# Exploring a minibinder's interface with a Zn-ribbon protein

The starting design is an 85-residue helical minibinder set against a putative RNA-binding Zn-ribbon protein (DUF1610 family) from Thermomonosporaceae.

Starting binder: MLLKLLKSSDYSSPFKALVSAFYKAVKSKLKDESSFFKEIIALQKKAQKSGDPLATAFMEFLMEMYASSDDSSEEFFERIEKVLQ

Target, possibly one domain of the protein: MQKQATTTRCASCGRPLRAASSVAAGRGPKCRAKVARQAREAARTRYAHKPQLVAKAEELLEAGGIVLVRGRVCRTVGSRGDQYLSHPDACNCRAGLRTRPYLCHHRIAADIYTAALGLAA

A model of the two together, with the target as the first chain:
Amino acid sequence: MQKQATTTRCASCGRPLRAASSVAAGRGPKCRAKVARQAREAARTRYAHKPQLVAKAEELLEAGGIVLVRGRVCRTVGSRGDQYLSHPDACNCRAGLRTRPYLCHHRIAADIYTAALGLAA
Amino acid sequence: MLLKLLKSSDYSSPFKALVSAFYKAVKSKLKDESSFFKEIIALQKKAQKSGDPLATAFMEFLMEMYASSDDSSEEFFERIEKVLQ
Repeated sequence: MQKQATTTRCASCGRPLRAASSVAAGRGPKCRAKVARQAREAARTRYAHKPQLVAKAEELLEAGGIVLVRGRVCRTVGSRGDQYLSHPDACNCRAGLRTRPYLCHHRIAADIYTAALGLAA
Repeated sequence: MLLKLLKSSDYSSPFKALVSAFYKAVKSKLKDESSFFKEIIALQKKAQKSGDPLATAFMEFLMEMYASSDDSSEEFFERIEKVLQ
């Protein structure tokens, strides 16, 4: 936790935050964009063997089909409007519920989304 | 309480097995959200594979309860125990 007695400051650069949305987010818009970009670049590297899944995850993020539930668990929307619970390590979509589950774009989206929020360990 | 539930003739065998697995496996992971979430997904897989509608409905209820509150994993586990009483 950052110590801020009289002024809320950006968790990344330490500059004072004035806009209500920046104060609520704990970072200014430049630093939020930088963290988000770094999260996307890290995901492209981490999942380089599955570039089509990364692209689908980025489409889901752009469409706003993901919201934080708690921790790194998110609610995600499938192509037919079904909702799933997705964490970077597991998802209850069809791919995740197989006997031998495989990586789905919902897990990648949760990875990017929660990392962009500063929630990656 | 778990013994009463597991001995009841009112509940299907796949559902009883799922409740037993919840108490045994999920309880041991209450302090680690990633492990806890992965375990409840594993239980949902078992329920779906069983084809038992009660087991499937229970896991859907459990997942919605998990997603709709700010409970710690321990508080969540306790709420589910009360529902099963």

All structures and effects here come from computation, not from experiment.

Binder helix 3 runs from the target's strands, where its F37 rests, past the target's H87–N92 loop to target L97. Helix 4 lies against target V73 and L85, and the following loop meets target R70. Each step alters the parent, the best design so far, and every replacement is in the binder.

## Step 1: Q44V

Q: What does Q44V do in helix 3?

A: It causes a large predicted loss. Q44 hydrogen-bonds to target N92 and lies against target L97, while the variant cannot be placed reliably. Valine's short, nonpolar side chain cannot make that bond, a plausible cause.

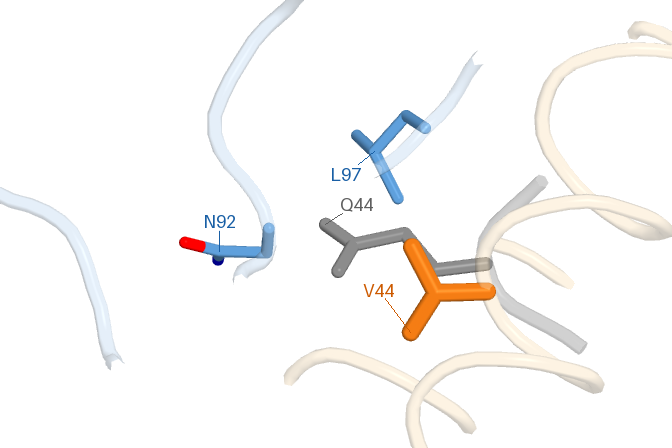
Q44V near target N92 and L97, with the old side chain gray, the new one orange and target residues blue. The close-ups each come from a single predicted structure, whose polar contacts are dashed; the text counts only contacts that most of the models share.

## Step 2: F37S and K45W

Q: How do F37S and K45W fare together in helix 3?

A: The predicted loss is large, and no dependable binding arrangement emerges. Serine removes a ring that touches target V73, L85, H87 and A90, while tryptophan adds bulk where lysine meets target L97. Either could be responsible.

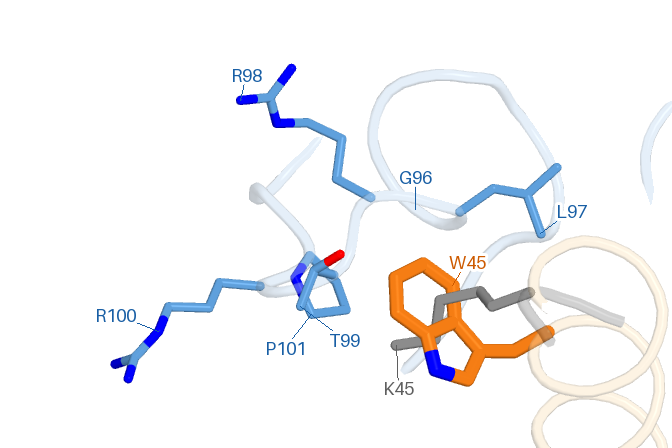
K45W beside target residues G96 through P101.

## Step 3: E33S

Q: What follows from E33S in helix 3?

A: The prediction holds about level, so the parent stays. E33 touches target G71 and hydrogen-bonds to the target R72 backbone, whereas serine only grazes this region. Binder S34 switches its hydrogen bond from target D89 to H87, and binder K38 gains a salt bridge to that aspartate, perhaps compensating.

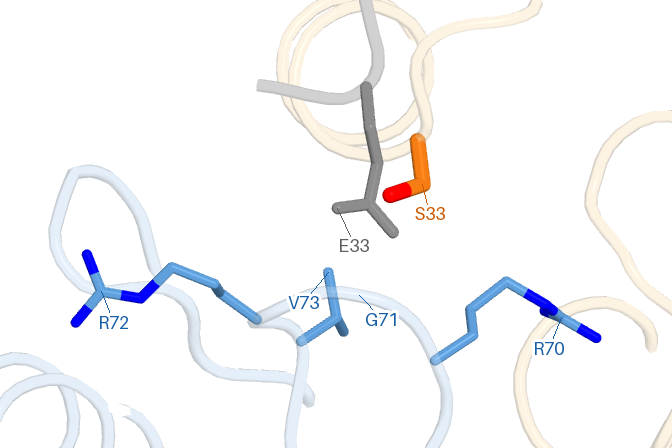
E33S with target R70, G71, R72 and V73.

## Step 4: K49N

Q: Does K49N, farther along helix 3, matter?

A: There is no clear predicted gain or loss, and it is not kept. Both side chains merely brush target T99, suggesting that this position contributes little.

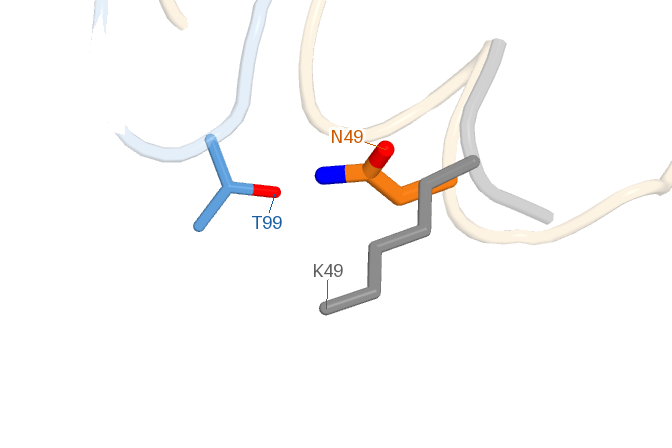
K49N next to target T99.

## Step 5: M63R

Q: How does helix 4 respond to M63R?

A: A large predicted loss results. Methionine rests on target L85, and the arginine variant finds no convincing placement. Putting a charge against that hydrophobic strand residue is probably costly.

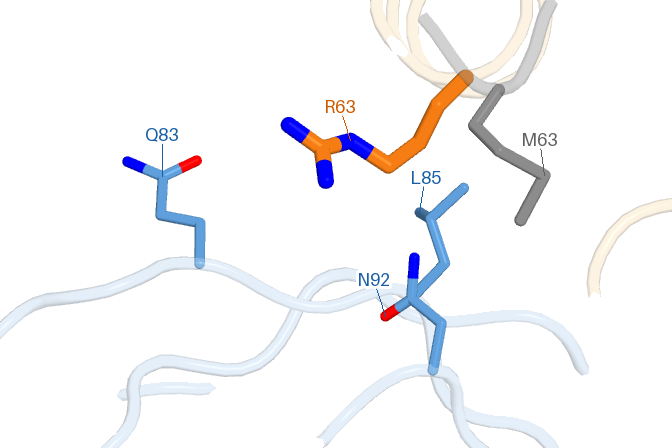
M63R with target Q83, L85 and N92.

## Step 6: K38T and Q44H

Q: What happens when K38T accompanies Q44H?

A: The pair brings a large predicted loss and leaves the complex uncertain. In the parent, K38 touches target D89 and Q44 bonds to target N92. Histidine may not reproduce glutamine's bonding geometry, which would fit step 1, but threonine's share cannot be separated.

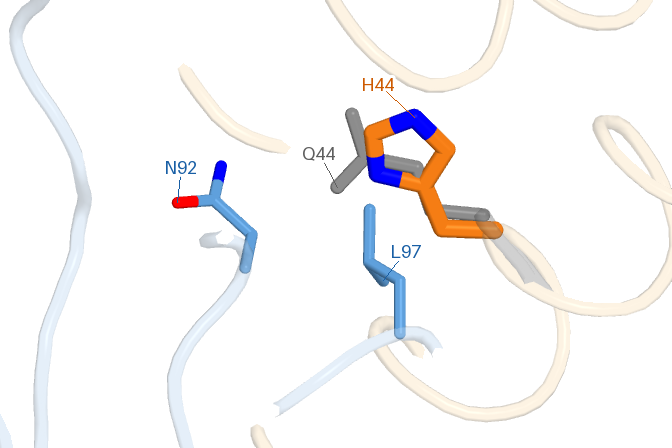
Q44H near target N92 and L97.

## Step 7: K38R

Q: What does K38R do alone?

A: Predicted binding is essentially unchanged. Arginine turns the contact with target D89 into a salt bridge, but lysine already offers a positive charge there, which may explain the tie. The parent keeps lysine.

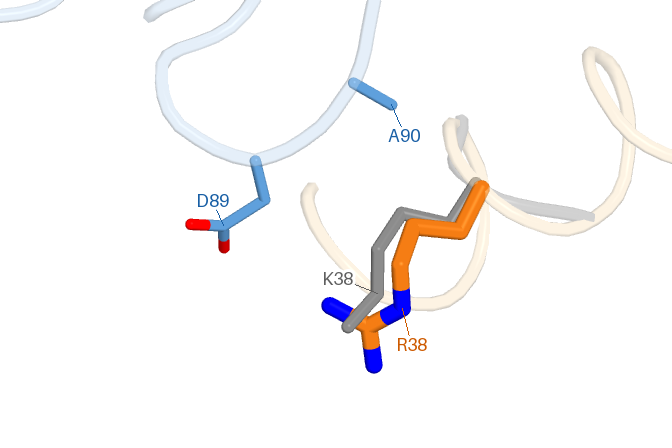
K38R beside target D89 and A90.

## Step 8: F37K and K38R

Q: And if F37K joins K38R?

A: This gives a large predicted loss, with no trustworthy fit. Since K38R alone is neutral, F37K is the likely cause. A flexible, charged lysine seems a poor substitute for a ring against target V73 and L85.

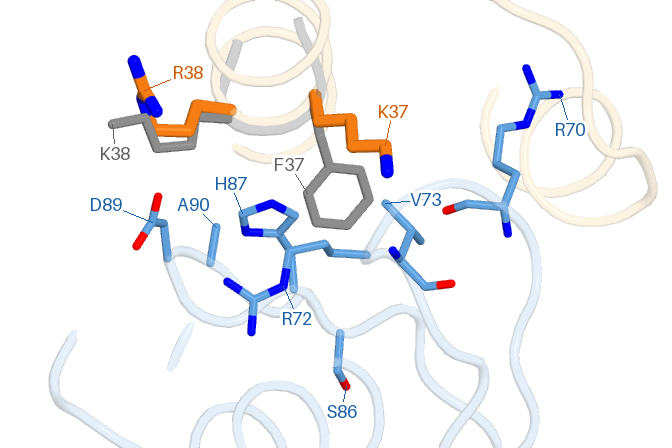
F37K and K38R laid onto the parent's pose, near target V73, H87, D89 and A90.

## Step 9: S69D

Q: What is the effect of S69D, in the loop after helix 4?

A: The prediction hardly moves, and serine stays. S69 makes two hydrogen bonds with target R70, which aspartate scarcely reaches despite its complementary charge. New contacts between binder K45 and target R98 may offset this.

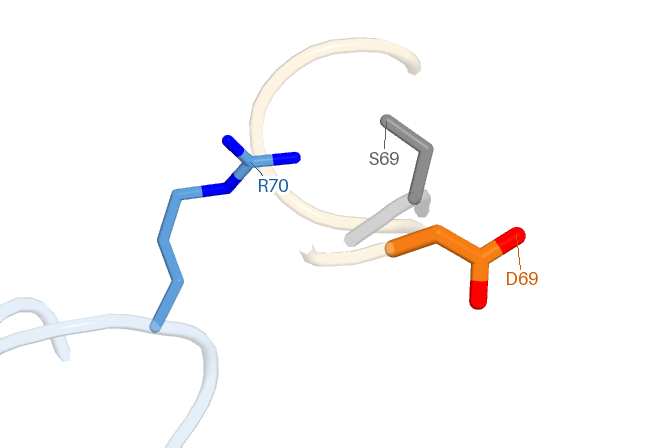
S69D beside target R70.

## Step 10: Q48E

Q: How does Q48E in helix 3 compare with the parent?

A: It is a predicted draw and is set aside. Glutamine lies against target L97, while glutamate barely meets it. Extra contacts elsewhere, including binder F37 with target S86, may balance the change.

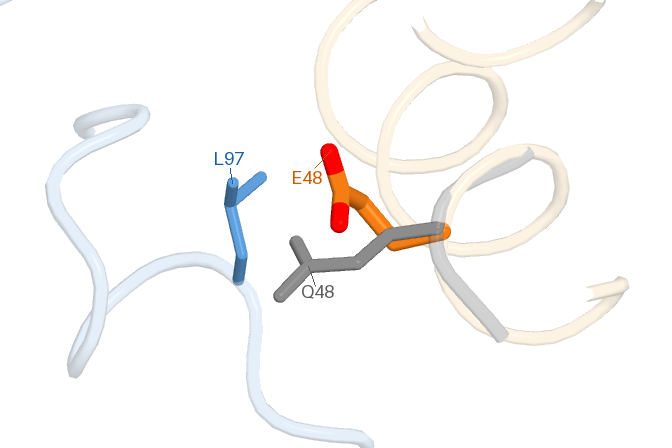
Q48E next to target L97.

## Step 11: K45R

Q: What comes of K45R in helix 3?

A: It yields a predicted gain and enters the parent. Lysine touches only target L97. Arginine retains that contact, reaches target R98, T99 and P101, and hydrogen-bonds to the target backbone at G96 and R98. Its broad guanidinium group carries several donors, which likely suits these backbone carbonyls.

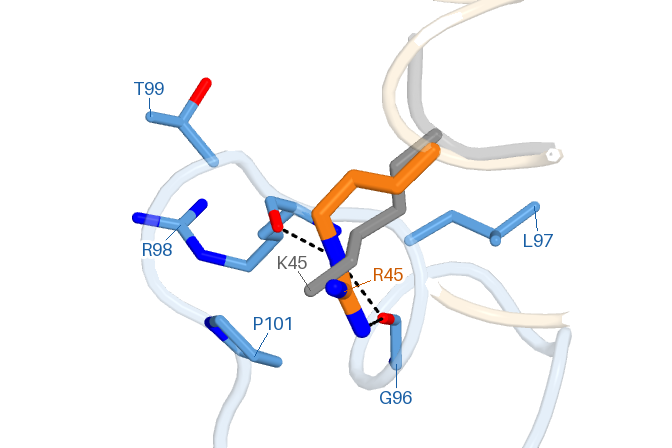
K45R with target G96, L97, R98, T99 and P101.

## Step 12: E33D

Q: Does E33D alter the picture?

A: The predicted effect is negligible, so glutamate remains. In this parent E33 only skims target R70 and G71, and the shorter aspartate has no steady partner. There seems to be little contact to lose.

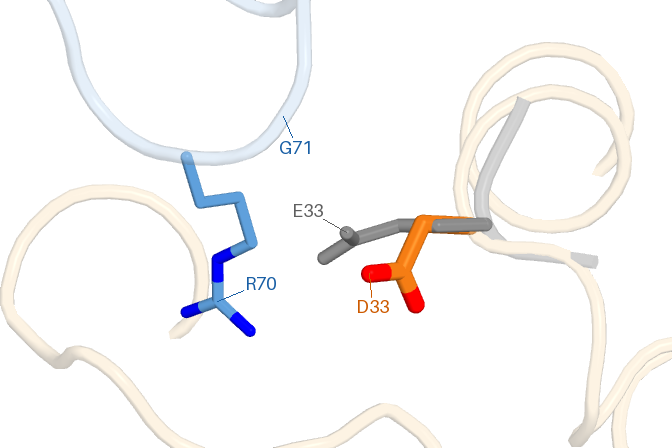
E33D near target R70 and G71.

## Step 13: S34D and I41V

Q: What do S34D and I41V do together in helix 3?

A: A predicted gain follows, and both are carried forward. D34 keeps serine's hydrogen bond to target H87 and also nestles against it. V41 retains target A90 but gives up isoleucine's contacts with target C91 and N92. Meanwhile binder K38 gains a salt bridge to target D89, and binder Y66 leaves target V73. The helix may settle more comfortably, though neither replacement can be credited alone.

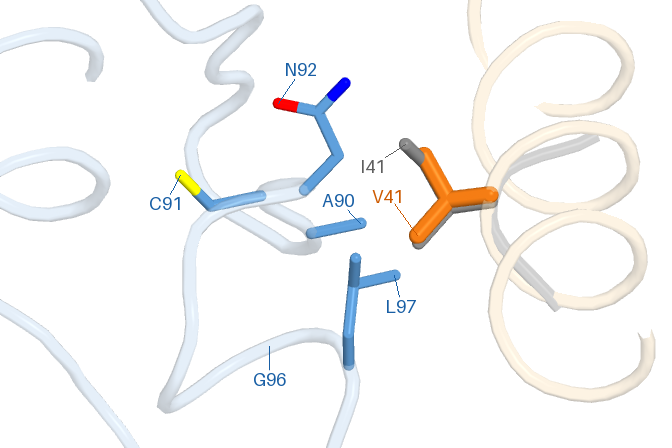
I41V with target A90, C91 and N92.

## Step 14: K38E and V41L

Q: How does the design fare with K38E and V41L?

A: It suffers a large predicted loss. E38 puts a negative charge beside target D89, where lysine forms a salt bridge. L41 regains target C91 and N92, while binder R45 loses target P101. Charge repulsion is the likeliest explanation, although leucine's bulk may contribute.

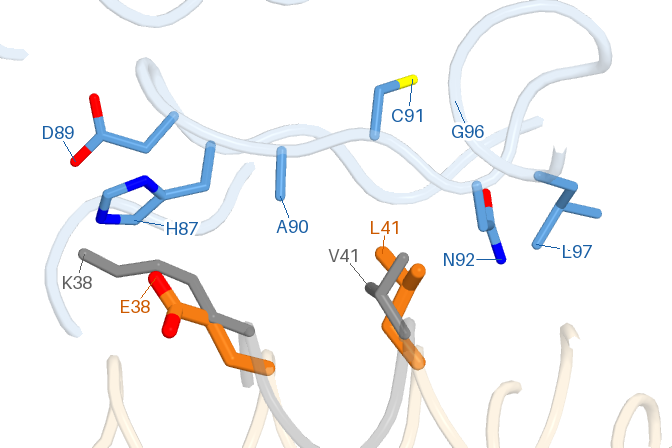
V41L and K38E near target D89, A90, C91 and N92.

## Step 15: F37L

Q: What does F37L change?

A: The result is a predicted loss. Leucine still touches target V73, L85 and H87, but trades target A90 for S86. Binder V41 and M63 also pick up contacts, so the contacts alone do not explain the decline. A flat aromatic ring may simply fit this surface better.

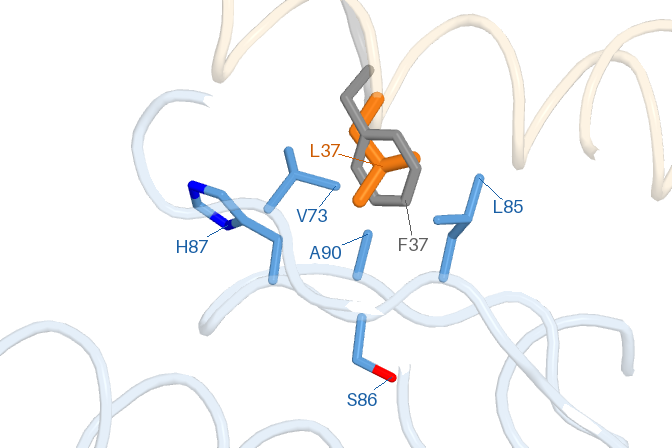
F37L among target V73, L85, S86, H87 and A90.

## Step 16: K38I and Q48V

Q: Where do K38I and Q48V leave the design?

A: They leave predicted binding about the same and are not adopted. I38 touches target D89 without a salt bridge, and V48 loosens glutamine's contact with target L97. Unless the effects cancel, the bridge looks dispensable, suggesting that step 14 reflects more than its removal.

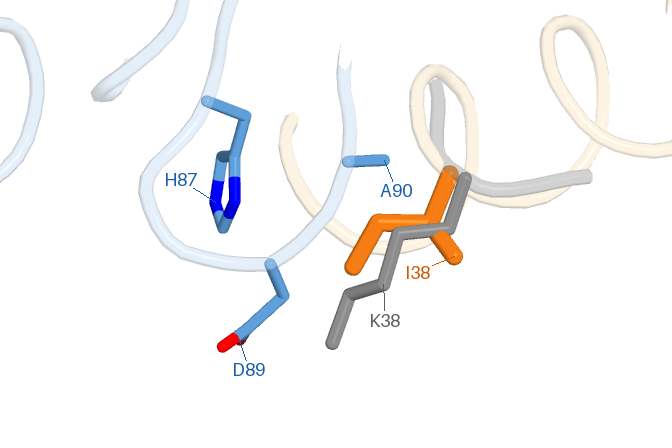
K38I beside target H87, D89 and A90.

## Step 17: Y66F

Q: What happens with Y66F in helix 4?

A: This replacement gives a predicted gain and is kept. F66 preserves tyrosine's packing and backbone hydrogen bond with target R70 and restores contact with target V73. Dropping the hydroxyl may let the ring sit closer to that nonpolar side chain. Binder E33 also gains a salt bridge to target R70 and a hydrogen bond to the target G71 backbone, which may help.

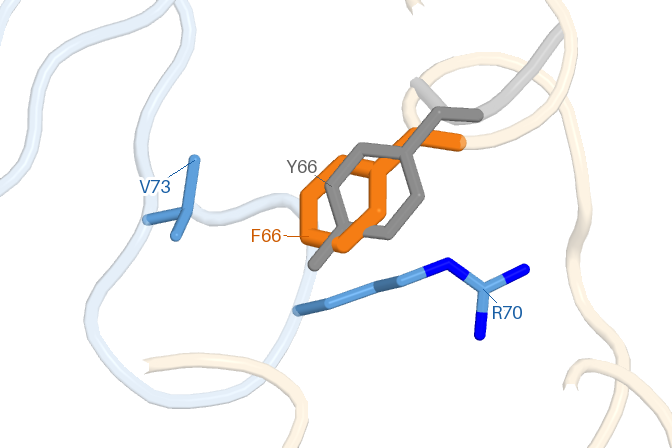
Y66F with target R70 and V73.

## The resulting design

The best design overall carries S34D, I41V, K45R and Y66F, together a large predicted gain over the start, and its interface is modelled with confidence.

Final binder: MLLKLLKSSDYSSPFKALVSAFYKAVKSKLKDEDSFFKEIVALQRKAQKSGDPLATAFMEFLMEMFASSDDSSEEFFERIEKVLQ

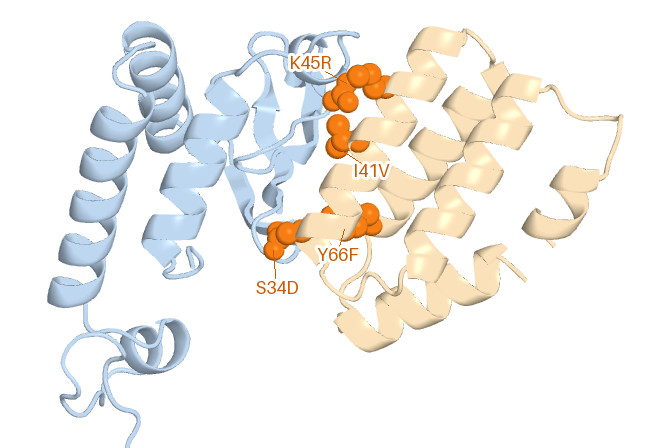
The final complex, with the target pale blue, the binder pale orange and side chains that differ from the start as orange spheres.

## What this target wants

The predictions favor a hydrophobic center, with binder F37, M63 and F66 covering target V73 and L85. Phenylalanine is preferred over leucine at 37 and over tyrosine at 66.

Around that center, they favor well-placed hydrogen bonds: glutamine at binder position 44 for target N92, and arginine at 45 for the target backbone at G96 and R98. Binder D34 and V41, facing target H87 and A90, are supported only as a pair. Binder positions 33, 48, 49 and 69 tolerate the replacements tried, and 38 accepts arginine or, alongside Q48V, isoleucine.

The predictions argue against putting charge into the binder's hydrophobic center at 37 or 63, giving up the ring at 37 or the glutamine at 44, and, probably, placing an acidic residue at 38 opposite target D89.